# Designing a minibinder for a DUF4265 domain-containing protein

The target is a DUF4265 domain-containing protein from Betaproteobacteria.

Target sequence: MQNRTPISIADLEVALEWSSSGQPYESQAFIDRTTGELHLQSMHGELGELLPPDLEDSSQYIAMPHKNDLDLGRQLVFDFADSESPHMADEVRRIFREKGAYGRFKVLLERTGELQKWYEFENAATQKALLQWAEDNGFQVEGGNAN

Starting binder: MTPLERELAEVERDFAPVRRRLVDYAQLTEDVPPSNGEYRARLFEIQREFFAGFMAARELRRLIAQ

Co-folded model of the target and the binder:
């Protein structure tokens, strides 16, 4: 029998967004494997919260990966273009060959009226990836942001 | 749920649209070299303070619910 630690999808989303906010290791979100509690760490200054002194004990805490490690960055944009808006796929790939790609991508989505469609696709893919990650790491996902 | 718990839960929910906007801003700097490193550092400071506030609101709601 496996005891799975409860955690909300909303907490998983916060953890992913924090872990993806900085350069590598600048921001790390840890989840207590036993309680599901979320701990946010910054390497550039104090957050003003007391953190467990043993956060680096991987038997007790697990670090949330960066969104790119879950293929939720550029790869997701290409997946969206190929599956949901194939008429833009070539243009999207051209955009991502140069710097400033996300800004130009957002402009394209606004011009074509597809920004909301992209957010829905991104949210669905993010939730799916978080559910799989949580299951792989011993968590039982409960609830959601819709509340 | 008490009225106070409900109000704090609403505060937590109100973080979501701001959180989305901060993610968008982080993406804008992800593949554009900052001409001024202070801009990127300042953006990250804003994200840090926002997430700290969110976590503080959650902690308060948790304590009240005990």
């Amino acid at each position: 029998m496996q005891n799975r630690t409860p955690i909300s999808i909303a907490d998983l989303e916060v953890a992913l967004e924090w872990s993806s906010s900085g350069q590598p290791y600048e921001s790390q979100a840890f989840i207590d494997r036993t309680t599901g509690e979320l701990h946010l760490q910054s390497m550039h200054g104090e957050l003003g919260e007391l953190l467990p002194p043993d956060l680096e004990d991987s038997s007790q805490y697990i670090a949330m990966p960066h969104k790119n490690d879950l293929d939720l960055g550029r790869q997701l944009v290409f997946d969206f273009a190929d599956s949901e808006s194939p008429h833009m796929a070539d243009e999207v790939r051209r955009i991502f060959r140069e710097k400033g790609a996300y800004g130009r991508f957002k402009v394209l989505l606004e011009r074509t009226g597809e920004l909301q469609k992209w957010y829905e696709f991104e949210n669905a893919a993010t939730q799916k990836a978080l559910l799989q990650w949580a299951e792989d790491n011993g968590f039982q996902v409960e609830g959601g942001n819709a509340n | 749920m008490t009225p106070l718990e409900r109000e704090l839960a609403e505060v937590e929910r109100d973080f979501a649209p701001v959180r989305r906007r901060l993610v968008d801003y982080a993406q804008l700097t992800e593949d554009v070299p900052p001409s001024n490193g202070e801009y990127r550092a300042r953006l990250f400071e804003i994200q840090r303070e926002f997430f700290a506030g969110f976590m503080a609101a959650r902690e308060l709601r948790r304590l009240i619910a005990q």

All structures and binding effects here are computed, and only experiments could confirm them.

## The two binder helices

Problem: How does p.Phe44Leu, in helix 2, compare with the starting design?

Solution: Predicted affinity falls. Phe44 rests against the target's Trp18, Ser21, Gly22, Glu26, Ser27 and His44. The leucine variant cannot be placed reliably, so its contacts are unknown, but a smaller side chain probably covers this broad patch less well.

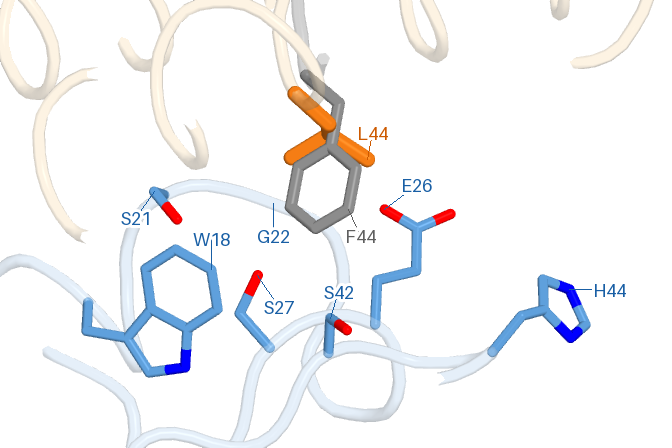
Close-up of p.Phe44Leu near target Trp18, Ser21 and His44, with the old side chain gray, the new one orange and target residues blue. The close-ups each come from a single predicted structure, whose polar contacts are dashed; the description keeps to bonds found in a majority of the models.

Problem: What does p.Asp24Ser do in helix 1?

Solution: It is predicted to be neutral. Asp24 hydrogen-bonds to target Tyr119, whereas serine bonds to target Lys106. One polar contact seems to substitute for another, and the starting design remains the current lead.

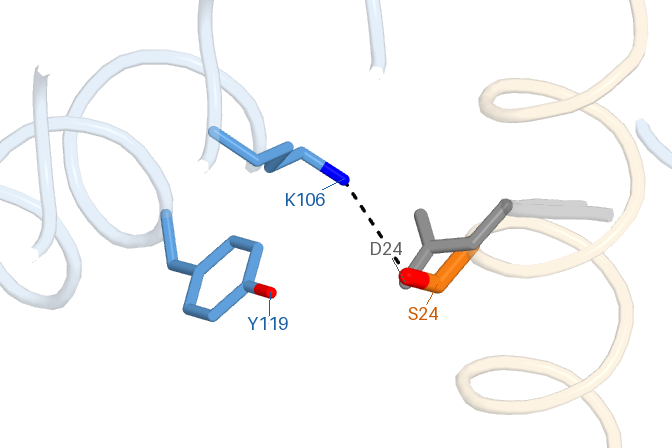
Close-up of p.Asp24Ser with target Lys106 and Tyr119.

Problem: What follows from p.Val23Ile, one position earlier?

Solution: The mutation is computed to be unfavorable. Val23 lies against target Glu17. Isoleucine adds only a methylene group, yet yields no trustworthy model of the complex. Its branched bulk may fit poorly, though the contacts do not settle this.

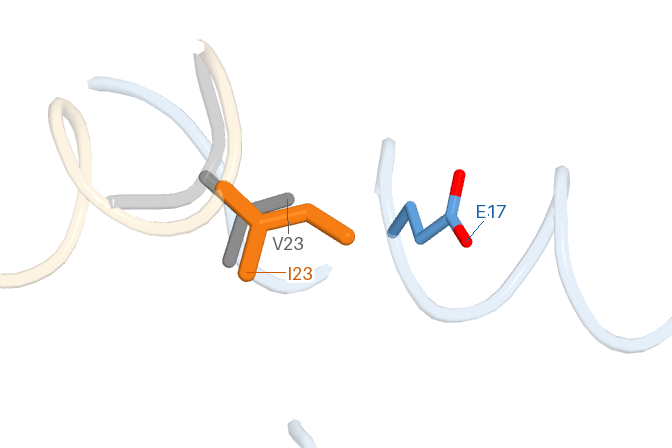
Close-up of p.Val23Ile with target Glu17.

Problem: How does p.Phe44Met fare in helix 2?

Solution: It is predicted to diminish binding, and its placement is uncertain. Methionine is flexible and hydrophobic but, like leucine, lacks a flat ring. Together, the two trials suggest that the patch around target Trp18 and Ser21 prefers an aromatic partner in this arrangement.

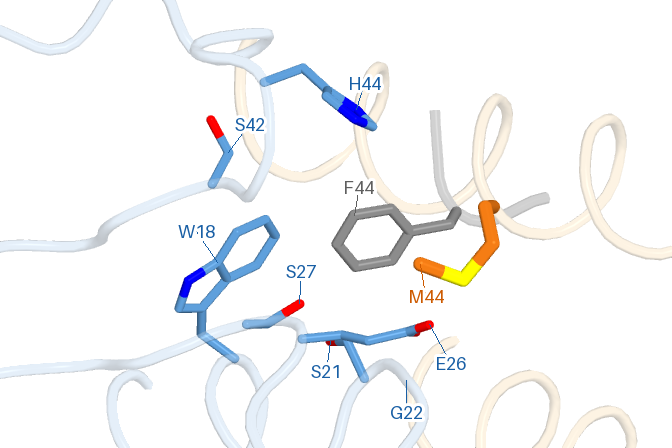
Close-up of p.Phe44Met with target Trp18, Ser21 and His44.

Problem: What is the effect of p.Ala26Ile in helix 1?

Solution: Predicted affinity falls. Ala26 has no persistent contact with the target, and the variant has no dependable binding geometry. Crowding is possible, but no lost contact explains the result.

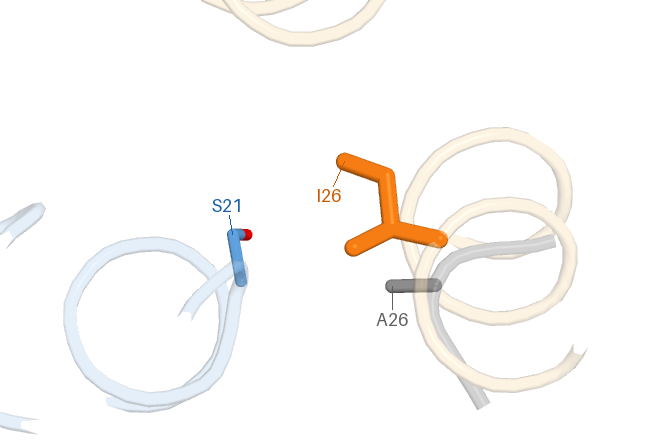
Close-up of p.Ala26Ile with target Ser21.

## The connecting loop and the middle of helix 2

Problem: What happens with p.Arg13Met/p.Asp31Gln, in helix 1 and the loop?

Solution: The pair is predicted to be strongly deleterious, with no reliable placement. Arg13 only grazes target Asn147, while Asp31 hydrogen-bonds to the backbone of target Gly100 and Ala101. Carboxylates are good partners for backbone NH groups, so losing this one is a plausible cause, although the mutations are not tested separately.

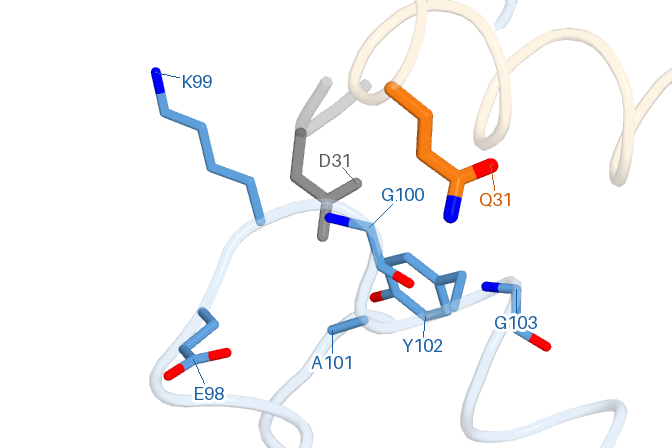
Close-up of p.Asp31Gln, laid onto the earlier design's pose, with target Gly100, Ala101 and Tyr102.

Problem: How does helix 2 respond to p.Phe51Asn/p.Arg58Leu?

Solution: Predicted affinity falls sharply, and the binding mode becomes uncertain. Phe51 nestles among the target's Val14, Glu17, Trp18 and Leu40, and Arg58 forms a salt bridge with target Asp11. Small, polar asparagine is a poor match for that largely hydrophobic surface, and leucine cannot form a salt bridge. Either could contribute.

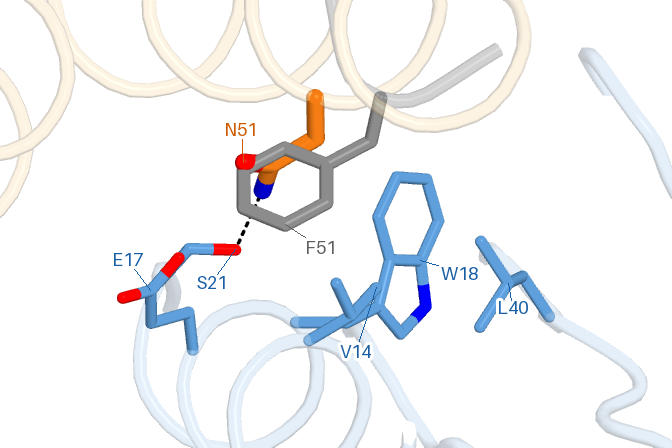
Close-up of p.Phe51Asn with target Val14, Glu17, Trp18 and Leu40.

Problem: What comes of p.Arg13Val/p.Asp31Lys?

Solution: This combination is computed to be highly unfavorable and gives no credible complex. Lysine's positive tip cannot accept hydrogen bonds from the target backbone around Gly100. That fits a need for an acid at binder position 31, but Arg13 again changes too, so its role stays open.

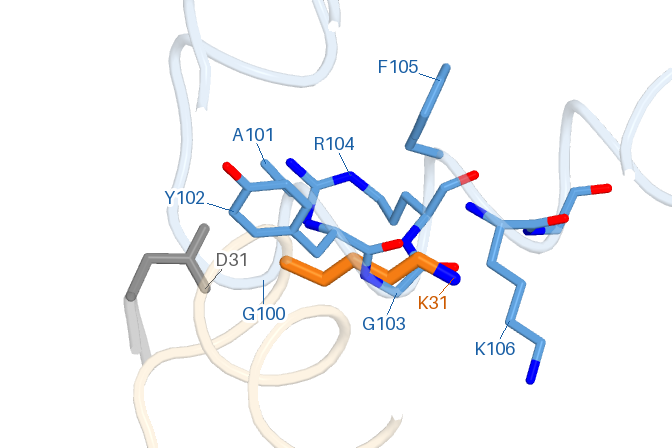
Close-up of p.Asp31Lys, laid onto the earlier design's pose, with target Gly100, Ala101 and Arg104.

Problem: What about p.Ser35Asp/p.Phe51His, in the loop and helix 2?

Solution: The pair is predicted to diminish binding greatly, leaving the geometry unresolved. Ser35 makes no lasting target contact. Histidine keeps a ring at position 51 but is smaller and more polar, which may suit target Val14, Trp18 and Leu40 poorly. The new loop charge could also matter.

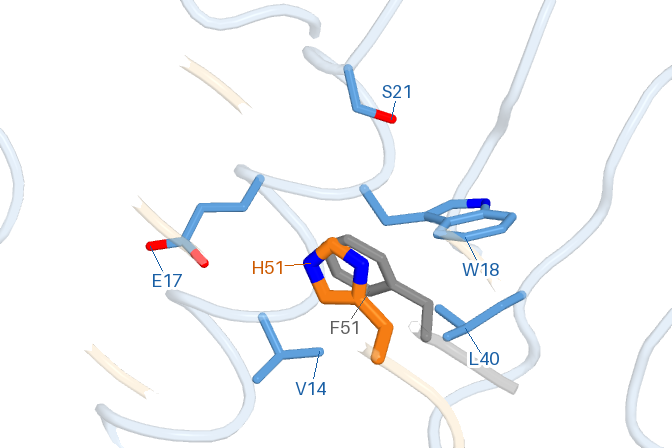
Close-up of p.Phe51His with target Val14, Trp18 and Leu40.

## Helix 1 and its neighbors

Problem: What does p.Asp24Tyr do in helix 1?

Solution: It is predicted to boost binding greatly and becomes the current lead. The hydrogen bond to target Tyr119 gives way to a ring lying against target Lys106. Lysine's long hydrocarbon stem suits an aromatic face, which neither aspartate nor serine offers.

The whole binder also shifts. Its Phe15 and Arg19 reach target Val14, and its Leu22 meets target Ser21. Meanwhile, binder Phe44 leaves target Trp18 and Ser21, and binder Asp31 loses its hydrogen bond to target Gly100. The gain may owe as much to this reseating as to the ring's own contact.

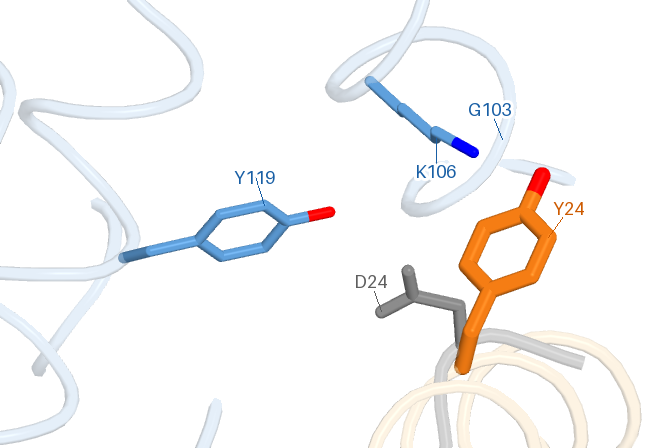
Close-up of p.Asp24Tyr with target Gly103, Lys106 and Tyr119.

Problem: How does p.Arg19Ser/p.Arg20Trp, in helix 1, compare with the current lead?

Solution: Predicted affinity falls steeply, and no convincing placement emerges. Arg19 forms salt bridges with target Glu13 and Glu17 and touches Val14, while Arg20 leans on target Tyr119. Serine has neither the reach nor the charge for those glutamates, and tryptophan brings rigid bulk. Their separate effects are unknown.

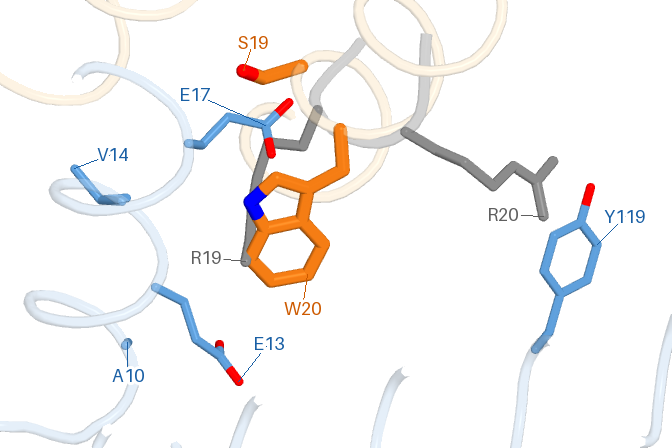
Close-up of p.Arg19Ser/p.Arg20Trp with target Glu13, Val14, Glu17 and Tyr119.

Problem: What results from p.Tyr24Asp/p.Phe51Tyr, one mutation in each helix?

Solution: The pair is predicted to be strongly deleterious. Asp24 forms a salt bridge with target Lys106 and regains its hydrogen bond to Tyr119. Position 51 moves from the target's Leu40, Leu47 and Glu49 back to Val14, Glu17, Trp18 and Leu40, with tyrosine hydrogen-bonding to Glu17.

The binder shifts, losing the Phe15, Arg19 and Leu22 contacts gained with Tyr24. Undoing that mutation probably explains much of the drop, though Tyr51 may contribute. Added polar bonds do not guarantee a better design.

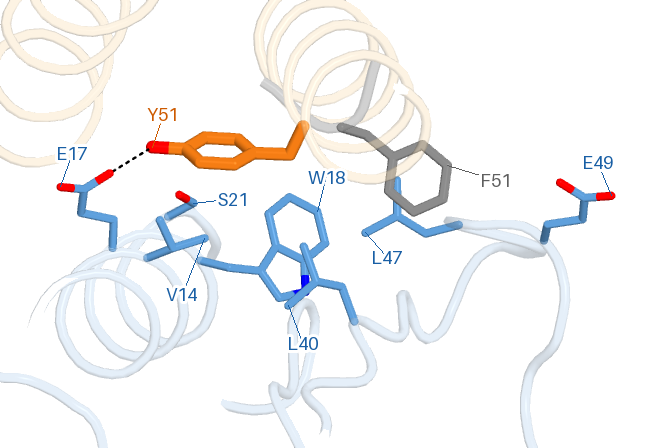
Close-up of p.Phe51Tyr with target Glu17, Trp18, Leu40 and Leu47.

## The region around target Tyr102

Problem: What is the effect of p.Asp31Glu/p.Arg40Glu, in the loop and helix 2?

Solution: The pair is predicted to be neutral, so the current lead stays. Asp31 has a salt bridge with target Arg74 and hydrogen bonds to the backbone of Ala101 and Tyr102. Glu31 keeps only the Tyr102 bond and also rests against that residue. Arg40 merely brushes target Glu26, and Glu40 has no stable contact. Unlike glutamine and lysine, glutamate preserves the acid at position 31, which may explain the tolerance, although the background and accompanying mutations differ.

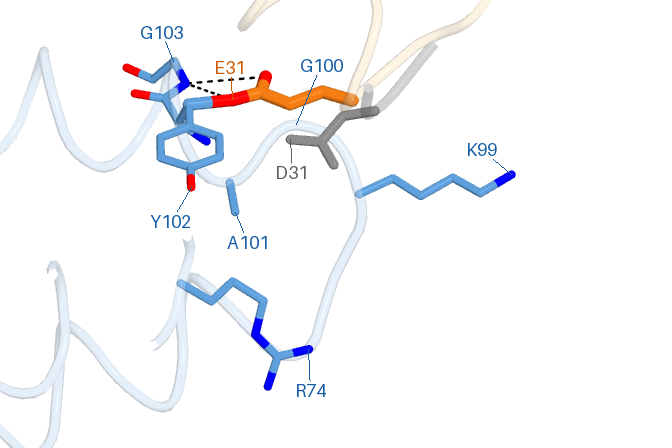
Close-up of p.Asp31Glu with target Arg74, Ala101 and Tyr102.

Problem: How does p.Val23Glu fare in helix 1?

Solution: Predicted affinity is essentially unchanged, and the mutation is not kept. Valine's contact with target Glu17 disappears, and the new acid sits near the like charge of target Glu122. Binder Tyr24 loses target Lys106, but binder Glu30 and Pro34 gain target Tyr102 and Gln23, respectively, perhaps in compensation. Isoleucine was tried before the binder shifted, so the two results establish no simple size rule.

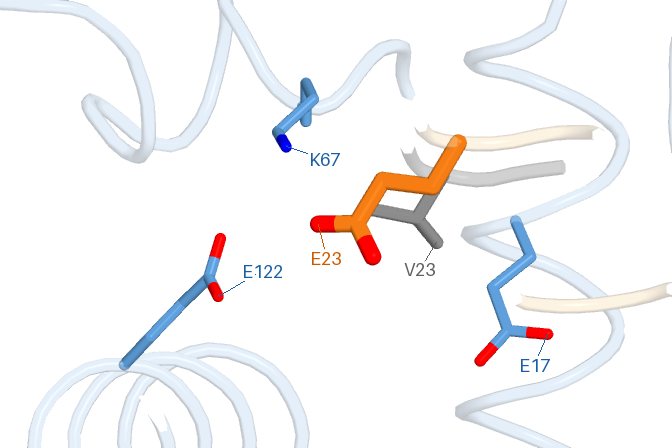
Close-up of p.Val23Glu with target Glu17, Lys67 and Glu122.

Problem: What happens with p.Gln27Phe/p.Pro34Ala, in helix 1 and the loop?

Solution: The pair is computed to be favorable and joins Tyr24 in the current lead. Gln27 touches target Tyr102, while phenylalanine reaches both Tyr102 and Phe105, forming an aromatic cluster. Ala34 meets target Gln23, where proline had no consistent contact.

Binder Glu30 also gains contacts with target Asn68 and Tyr102, and binder Asp31 trades its backbone bond to target Tyr102 for one to Gly100. Better ring burial and a more pliable loop are both plausible causes, so neither mutation takes sole credit.

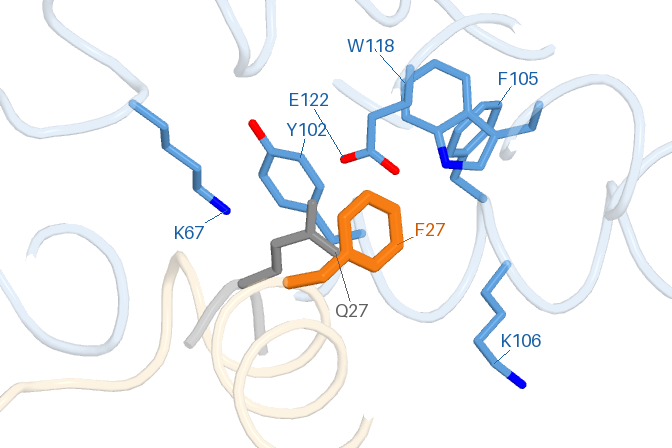
Close-up of p.Gln27Phe with target Tyr102, Phe105 and Trp118.

Problem: What follows from p.Glu30Lys/p.Arg48Asn, in the loop and helix 2?

Solution: The pair is predicted to diminish binding severely, and the modelled complex is unreliable. Glu30 forms a salt bridge with target Lys67, hydrogen-bonds to Asn68 and lies against Tyr102. Lysine would bring positive charge beside Lys67, while the shorter Asn48 may lose arginine's contact with target Leu47. Both could hurt.

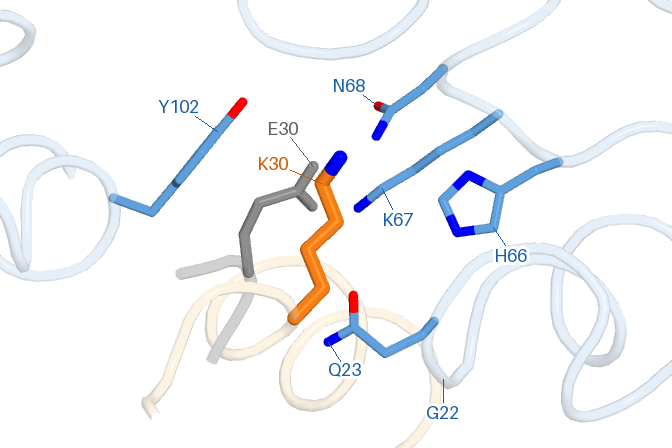
Close-up of p.Glu30Lys, laid onto the earlier design's pose, with target Lys67, Asn68 and Tyr102.

## The whole interface

The best design carries p.Asp24Tyr/p.Gln27Phe/p.Pro34Ala. It is predicted to bind far better than the starting design, with a confidently modelled interface.

Final binder: MTPLERELAEVERDFAPVRRRLVYYAFLTEDVPASNGEYRARLFEIQREFFAGFMAARELRRLIAQ

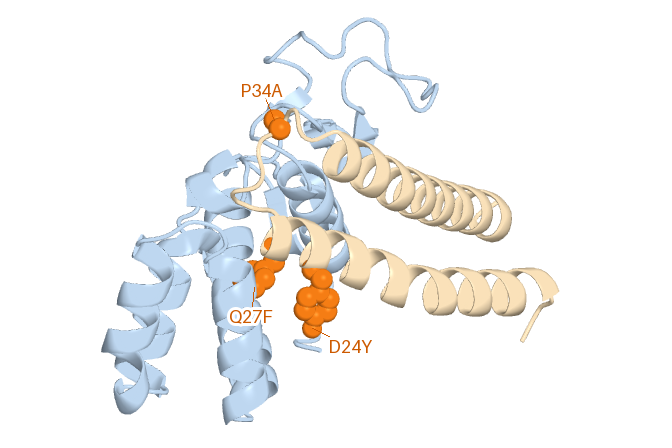
The whole final complex, with the target pale blue, the binder pale orange and side chains that differ from the start as orange spheres.

The predictions favor aromatic side chains on binder helix 1: Tyr24 against target Lys106, the clearest single gain, and Phe27 beside target Tyr102 and Phe105, tested only together with Ala34. On helix 2, binder Phe50, Phe51 and Phe54 cover the hydrophobic surface formed by the target's Val14, Trp18, Leu38, Leu40 and Leu47. Binder Phe44, now against target Glu46 and Leu47, outperforms leucine and methionine in the starting arrangement.

Around these rings, the models favor complementary charges. Binder Arg19 pairs with target Glu13 and Glu17, binder Arg58 with target Glu37, and binder Glu30 with target Lys67, while an acid at binder position 31 engages the target backbone near Gly100.

The predictions argue against isoleucine at binder positions 23 and 26, at least in the starting arrangement. With less certainty, because the mutations come in pairs, they also discourage polar replacements for Phe51, removing the charge of Arg19 or Arg58, and losing or reversing the acids at positions 30 and 31.